# A nanobody against a metal-dependent transcriptional regulator

The target was a metal-dependent transcriptional regulator from Oscillospiraceae: MLSSSSTRYLLAIYELSNGGAAVRSVDIANLLQVSRASVVKCLKKLVEEGLIQKEYYGNVQFMPLGVREANRIYTEYTLLFTYFSQCLRLSTASARNDAIAALCYFSEEGKEVLMQRALKNAGCASPNRI

The starting nanobody (VHH) was: QVQLVESGGGLVQAGGSLRLSCAASGRTFSTYNMAWFRRAPGKEREFVAAILLFGGRTYYTDSVKGRFTISRDHAKNTVSLQMNSLRPEDTAVYYCAALPLPRPTGESSWSWGQGTRVTVSA

Here is the predicted structure of the unmutated complex.
Amino acid sequence: MLSSSSTRYLLAIYELSNGGAAVRSVDIANLLQVSRASVVKCLKKLVEEGLIQKEYYGNVQFMPLGVREANRIYTEYTLLFTYFSQCLRLSTASARNDAIAALCYFSEEGKEVLMQRALKNAGCASPNRI
Amino acid sequence: QVQLVESGGGLVQAGGSLRLSCAASGRTFSTYNMAWFRRAPGKEREFVAAILLFGGRTYYTDSVKGRFTISRDHAKNTVSLQMNSLRPEDTAVYYCAALPLPRPTGESSWSWGQGTRVTVSA
Repeated sequence: MLSSSSTRYLLAIYELSNGGAAVRSVDIANLLQVSRASVVKCLKKLVEEGLIQKEYYGNVQFMPLGVREANRIYTEYTLLFTYFSQCLRLSTASARNDAIAALCYFSEEGKEVLMQRALKNAGCASPNRI
Repeated sequence: QVQLVESGGGLVQAGGSLRLSCAASGRTFSTYNMAWFRRAPGKEREFVAAILLFGGRTYYTDSVKGRFTISRDHAKNTVSLQMNSLRPEDTAVYYCAALPLPRPTGESSWSWGQGTRVTVSA
């Protein structure tokens, strides 16, 4: 079971690693707006959980379990972000922040209901009429 | 850009079964969350079922739970909807829909097929 902190860090690492880019502790700290010390502590926990590994020069890489967890979380993020931006008409920044907050802090029941609502309202902004 | 083609619709008597299929063409199908929606005459499009890309989690609208089953065949790049115990109120045009994983910016949008008609007679 992933903690809210682990979820938040896995999402950050996933986004920073786009296109195979190297992920450094400083990049995570800047993205999450937390201290370098906080990043080091949380990354150590993710390493202990087998989700990531640290390479030479402090770069972060997903382990296979970390890839699976990050992919699952990002799949849910996609549905929520799309719903918030396209149906609720939030700005891109607000839709992103609120989707992440829901994934990190909502109860499992709340997330389930929200996912069902996002799916029920899919395509609400689409002009695809038949 | 993905193109989706539904098949398997038709006329069936109440209590009968149909299996809808959705095939993707173009880019890889394996990076999409997939769903089925339907539009009954005079009504708005409504969600029917979804299968998420990773973890295989499925969702169903209440009126179809226990009767419909969504499944994915990664080898064939298809998503199917097995519809059992059909009722006249299941009559609709059924649409396959796909939502890709977002880009780093979080942008993503649903792609829609042209639909396949299902008619359930009393």

Every structure and binding verdict here came from computation rather than experiment. Residues are numbered sequentially along each chain, not by an antibody scheme.

The site was mostly helical. The nanobody's CDR2 and CDR3 loops lay along target Asn71 to Gln86, while loop and framework residues together covered target Glu112 to Gly123 and reached target Ile130. Each mutant was built from, and compared with, the best design so far, called the reference.

## The helical face

The first mutant carried Asn33Leu+Ser109Met+Trp110Tyr, and its recognition of the target was predicted to deteriorate sharply. Binder Trp110 had rested against target Leu79, Leu119 and Ala122, whereas the other two residues only grazed the surface. A smaller, more polar tyrosine may have covered that hydrophobic patch poorly, but the mutant could not be placed reliably and no replacement was isolated.

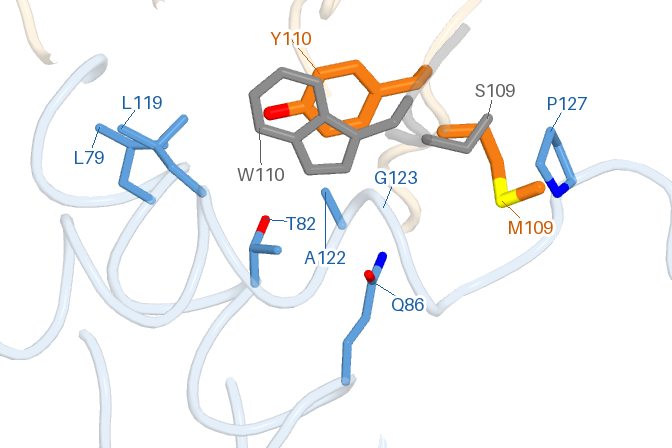
Binder Trp110Tyr and Ser109Met are shown near target Leu79, Gln86, Leu119 and Ala122, with old side chains gray, new ones orange and target residues blue. These views use one predicted model apiece and draw its polar contacts as dashes; the discussion ignores those that don't recur across predictions.

Given Phe54Thr, modelled binding dropped. The phenylalanine ring in CDR2 had lain against target Asn71. No dependable pose emerged for the mutant, but threonine was plausibly too short to supply the same broad contact.

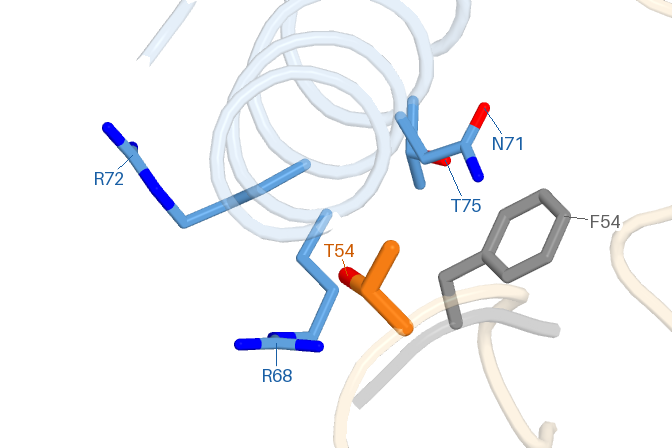
Binder Phe54Thr is shown with target Arg68, Asn71, Arg72 and Thr75.

The computed binding call for Ser109Asn was essentially no change. Both small polar side chains merely brushed target Gln86, suggesting that this CDR3 position contributed little. The serine was retained.

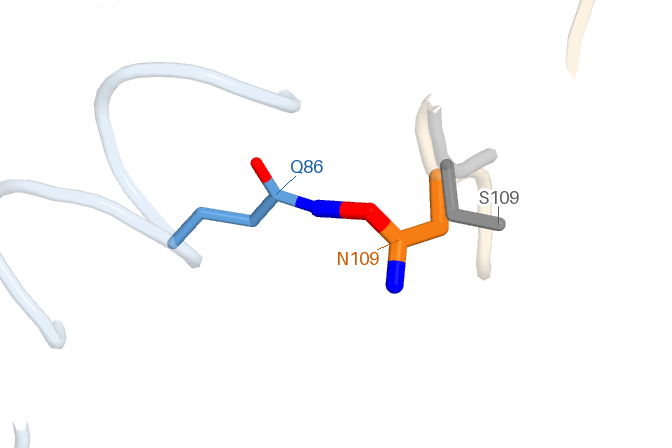
Binder Ser109Asn is shown beside target Gln86.

Predicted affinity after Leu99Trp stood below that of the reference. This CDR3 leucine had nestled against target Thr78, Leu79 and Thr82, on neighbouring turns of a helix. Tryptophan is also hydrophobic, but its rigid double ring may not have fitted there; the mutant's placement was uncertain.

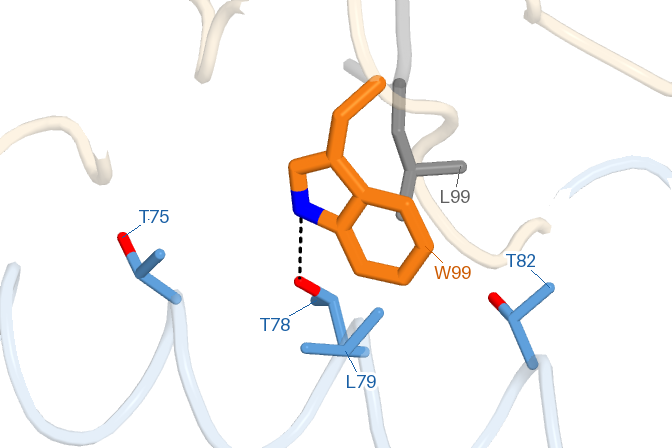
Binder Leu99Trp is shown with target Thr75, Thr78, Leu79 and Thr82.

The expected effect of Ala50Glu was much weaker binding. The alanine's methyl group in CDR2 had met target Leu119. The mutant gave no trustworthy pose, but glutamate would presumably force both bulk and an unpaired charge against that nonpolar side chain.

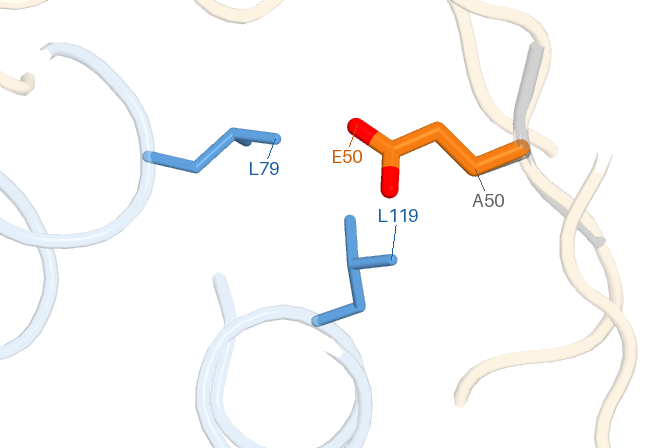
Binder Ala50Glu, laid onto the reference pose, is shown with target Leu79 and Leu119.

## CDR3 beside target Tyr74 and Thr75

With Leu101Val, recognition of the target was predicted to improve. The leucine had only skimmed target Tyr14, Thr75 and Thr78, whereas valine settled against target Tyr74 and Thr75. Binder Arg103 gained contact with target Tyr14, and binder Arg45 with target Pro127, although binder Pro102 lost target Tyr74. The shorter, beta-branched side chain perhaps let the loop sit more snugly. This mutant became the reference.

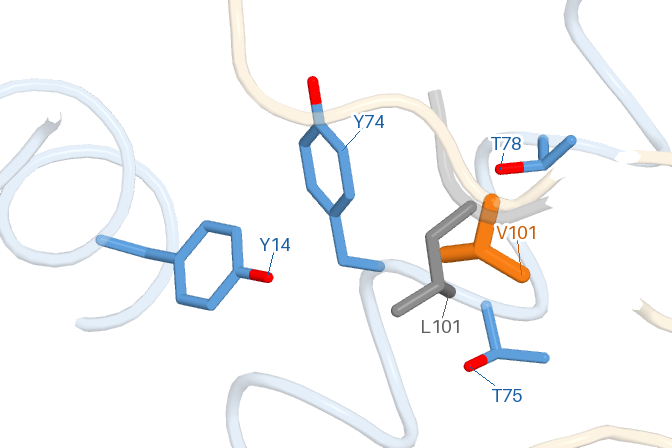
Binder Leu101Val is shown with target Tyr14, Tyr74, Thr75 and Thr78.

Given Asn33Tyr+Leu99Thr+Val101Leu, computed binding fell steeply. Binder Asn33, in CDR1, had been hydrogen-bonded to the backbone of target Thr75. The mutant put a large ring there, shortened the hydrophobic side chain at position 99 and undid the valine replacement. With no reliable structure, the cost could not be divided among them.

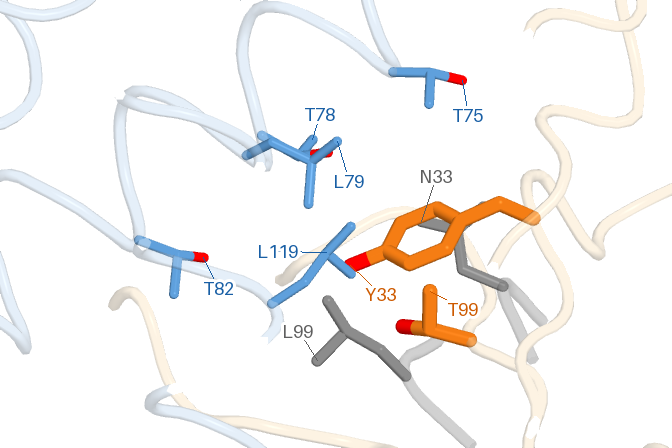
Binder Asn33Tyr and Leu99Thr are shown with target Thr75, Thr78, Leu79 and Thr82.

## CDR2 around target Glu112

The predicted binding call for Tyr59Val was a large loss. The tyrosine had stretched across target Met115, Gln116 and Leu119. Valine probably lacked the reach and flat surface to span this part of the helix, though its own contacts could not be established.

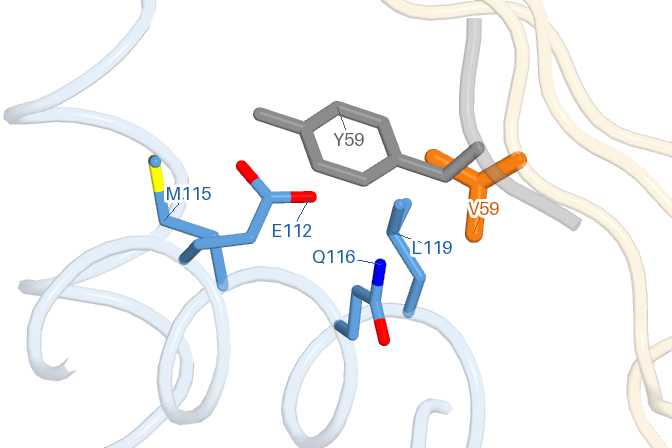
Binder Tyr59Val is shown with target Glu112, Met115, Gln116 and Leu119.

Modelled affinity after Arg57Asn stood far below that of the reference. The arginine had formed salt bridges with target Glu76 and Glu112. The mutant had no convincing pose, consistent with a short, neutral amide being unable to replace those charge pairs.

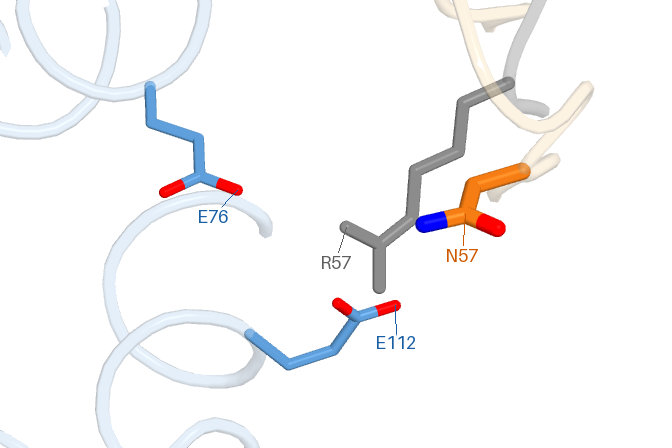
Binder Arg57Asn is shown with target Glu76 and Glu112.

The expected effect of Leu53Trp+Arg57His+Leu99Ser was far weaker binding. Binder Leu53 had made only glancing contact with target Thr75, but Arg57 had held the salt bridges and Leu99 had covered target Thr78, Leu79 and Thr82. A mostly uncharged histidine and a small polar serine seemed poor substitutes, although the uncertain model singled out no replacement.

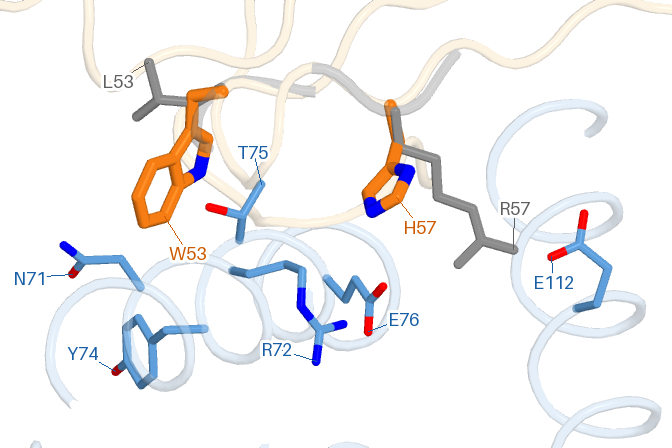
Binder Leu53Trp and Arg57His, laid onto the reference pose, are shown with target Tyr74, Thr75, Glu76 and Glu112.

## The loops around target Thr75 and Glu76

With Leu99Phe+Val101Ile+Gly106Asp, recognition was predicted to deteriorate greatly. Two CDR3 side chains already in contact with the helix grew larger, while binder Gly106, at the edge of target Phe81, acquired a charge. Crowding or lost loop flexibility could have been responsible, but there was no reliable pose to distinguish them.

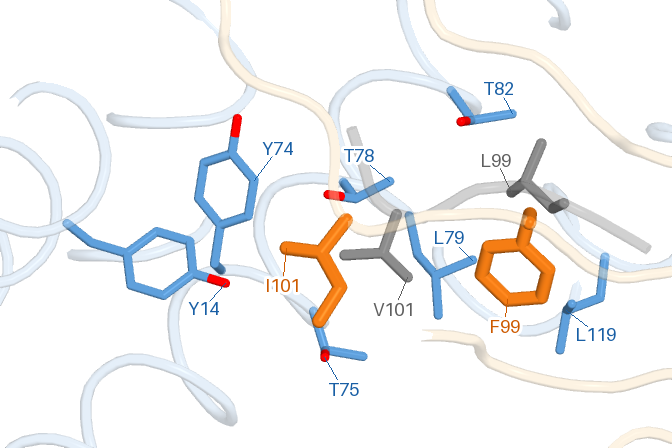
Binder Leu99Phe and Val101Ile are shown with target Tyr74, Thr75, Thr78 and Leu79.

Given Asn33His+Val101Gly+Ser109Tyr, modelled binding stayed about level. Histidine traded the bond to the target Thr75 backbone for one to target Thr78 and leaned on target Thr75 and Leu79. Binder Leu53 and Phe54 also gained contact with target Tyr74. However, glycine gave up the valine's packing, and binder Tyr59, Leu99 and Arg103 each lost some contact, while the new tyrosine remained peripheral. Gains and losses apparently cancelled, and the reference was kept.

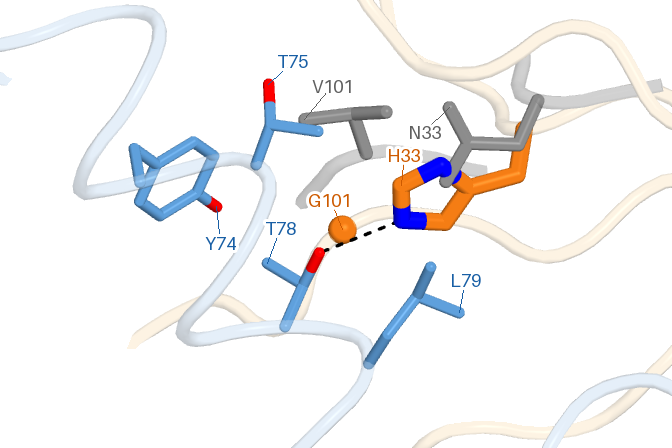
Binder Asn33His and Val101Gly are shown with target Tyr74, Thr75, Thr78 and Leu79.

The computed call for Arg57Glu was a severe loss of binding. A negative side chain replaced the positive partner of target Glu76 and Glu112, probably turning attraction into repulsion. The complex could not be modelled with confidence, but the result agreed with the asparagine mutant in pointing to a need for positive charge.

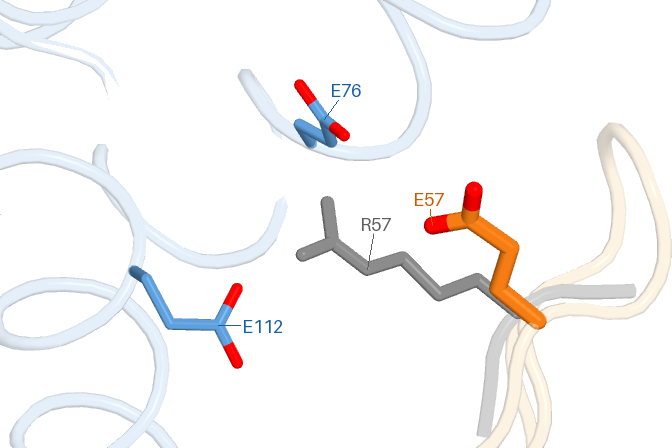
Binder Arg57Glu, laid onto the reference pose, is shown with target Glu76 and Glu112.

Predicted affinity after Asn33Val stood far above that of the reference. Valine's own contacts did not explain this, since it lost the hydrogen bond and only lightly touched target Thr75 and Leu119. Its neighbour, binder Tyr32, however, gained a hydrogen bond to target Tyr14 and came to lie against target Tyr74 and Thr75.

Valine may have favored a CDR1 shape that presented this ring, outweighing contacts lost by binder Arg45, Leu52 and Val101. A replacement can thus matter mainly through its neighbours. The new reference carried Asn33Val+Leu101Val.

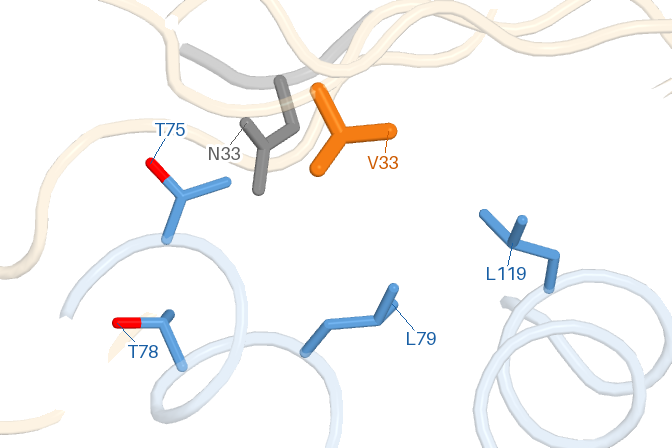
Binder Asn33Val is shown with target Thr75, Thr78, Leu79 and Leu119.

## CDR3 along target Thr78 to Gln86

The expected effect of Pro100Gln+Glu107Tyr+Trp110Leu was much weaker binding. Glutamine made no lasting contact, and tyrosine reached target Phe81. Leucine kept target Ala122 but lost the tryptophan's contacts with target Leu79 and Leu119. Uncovering those leucines was a plausible cause, as in the first mutant, though removing the proline may also have loosened the loop.

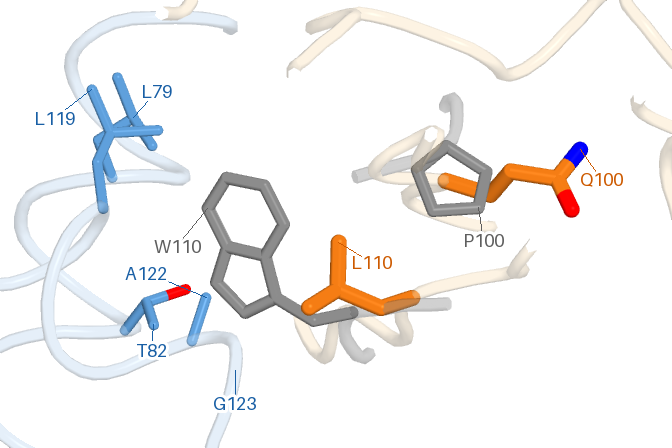
Binder Trp110Leu and Pro100Gln are shown with target Leu79, Thr82, Leu119 and Ala122.

With Leu52Ser+Leu99Tyr+Pro104Gly, recognition was predicted to worsen drastically. Serine formed a hydrogen bond to target Asn71, and the glycine backbone formed one to target Glu15. Tyrosine met target Thr78 and Thr82 but lost the leucine's contact with target Leu79. The nanobody also shifted, and its Tyr32 let go of target Tyr14, Tyr74 and Thr75. The new hydrogen bonds apparently could not compensate.

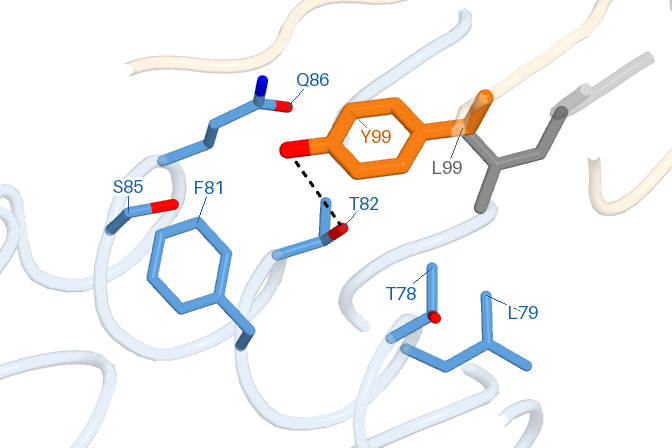
Binder Leu99Tyr is shown with target Thr78, Leu79, Phe81 and Thr82.

Given Ser108Thr, computed binding dropped. Threonine kept the hydrogen bond from its backbone to target Gln86 and, with its extra methyl group, added contact with target Phe81. Yet the pose moved, and binder Tyr32 again lost the same partners. The local gain seemed to cost more in another loop.

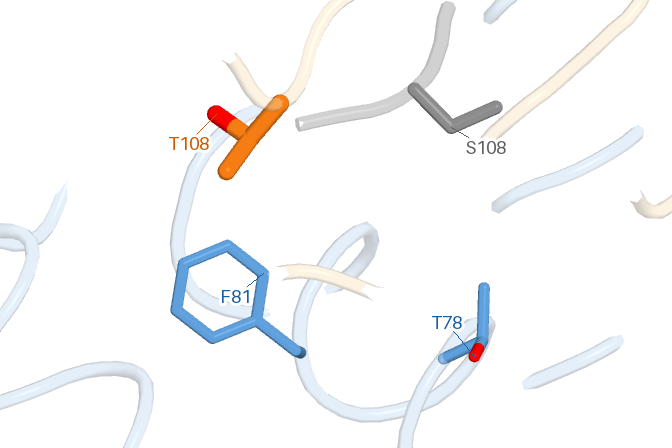
Binder Ser108Thr is shown with target Thr78 and Phe81.

The predicted binding call for Thr31Ile+Pro102Asp+Ser108Thr was a gain. Binder Thr108 now lay against both target Thr78 and Phe81 and kept its bond to target Gln86. Binder Val101 gained target Tyr74 and Thr78, and binder Arg103 hydrogen-bonded to the backbone of target Tyr14. Binder Tyr32 lost target Thr78 but kept its other partners.

Neither binder Ile31 nor Asp102 touched the target consistently, although the proline had met target Tyr74 and Thr78. Because Ser108Thr alone had been unfavorable, one or both companions probably helped, perhaps by adjusting the loops. All three replacements were carried forward.

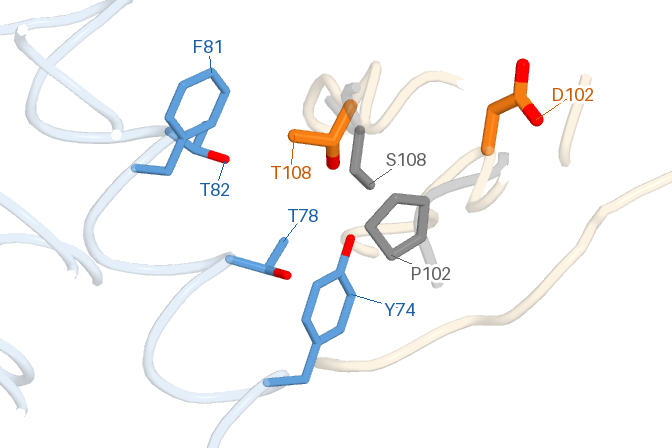
Binder Ser108Thr and Pro102Asp are shown with target Tyr74, Thr78, Phe81 and Thr82.

## The whole interface

The best design overall carried Thr31Ile+Asn33Val+Leu101Val+Pro102Asp+Ser108Thr and was predicted to bind far better than the starting nanobody.

Its sequence was: QVQLVESGGGLVQAGGSLRLSCAASGRTFSIYVMAWFRRAPGKEREFVAAILLFGGRTYYTDSVKGRFTISRDHAKNTVSLQMNSLRPEDTAVYYCAALPVDRPTGETSWSWGQGTRVTVSA

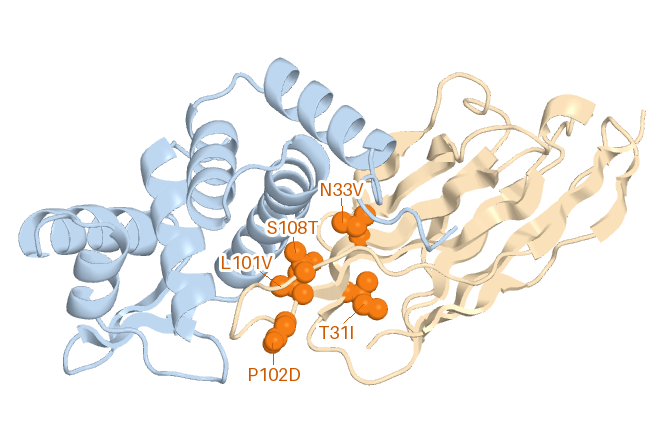
The final complex is shown with the target pale blue, the binder pale orange and the side chains that differ from the start as orange spheres.

The predictions favored a binder that covered target Leu79 and Leu119 with well-fitted nonpolar side chains: a small Ala50, an aliphatic Leu99 and a large Trp110, though the last was only replaced in combinations. They also favored a positive Arg57 facing target Glu112, and aromatic rings at binder positions 54 and 59. Framework residues, including Phe37, Phe47 and Trp112, extended the interface but were never varied.

Near target Tyr74 to Phe81, the predictions preferred compact valines at binder positions 33 and 101, with binder Tyr32 kept engaged. Threonine at 108 was favored only alongside Thr31Ile+Pro102Asp, and position 109 appeared tolerant. The models argued against placing glutamate at 50, neutralizing or reversing Arg57, shrinking the contacting aromatics, replacing Leu99, or gaining a local contact at the price of pulling Tyr32 off the target.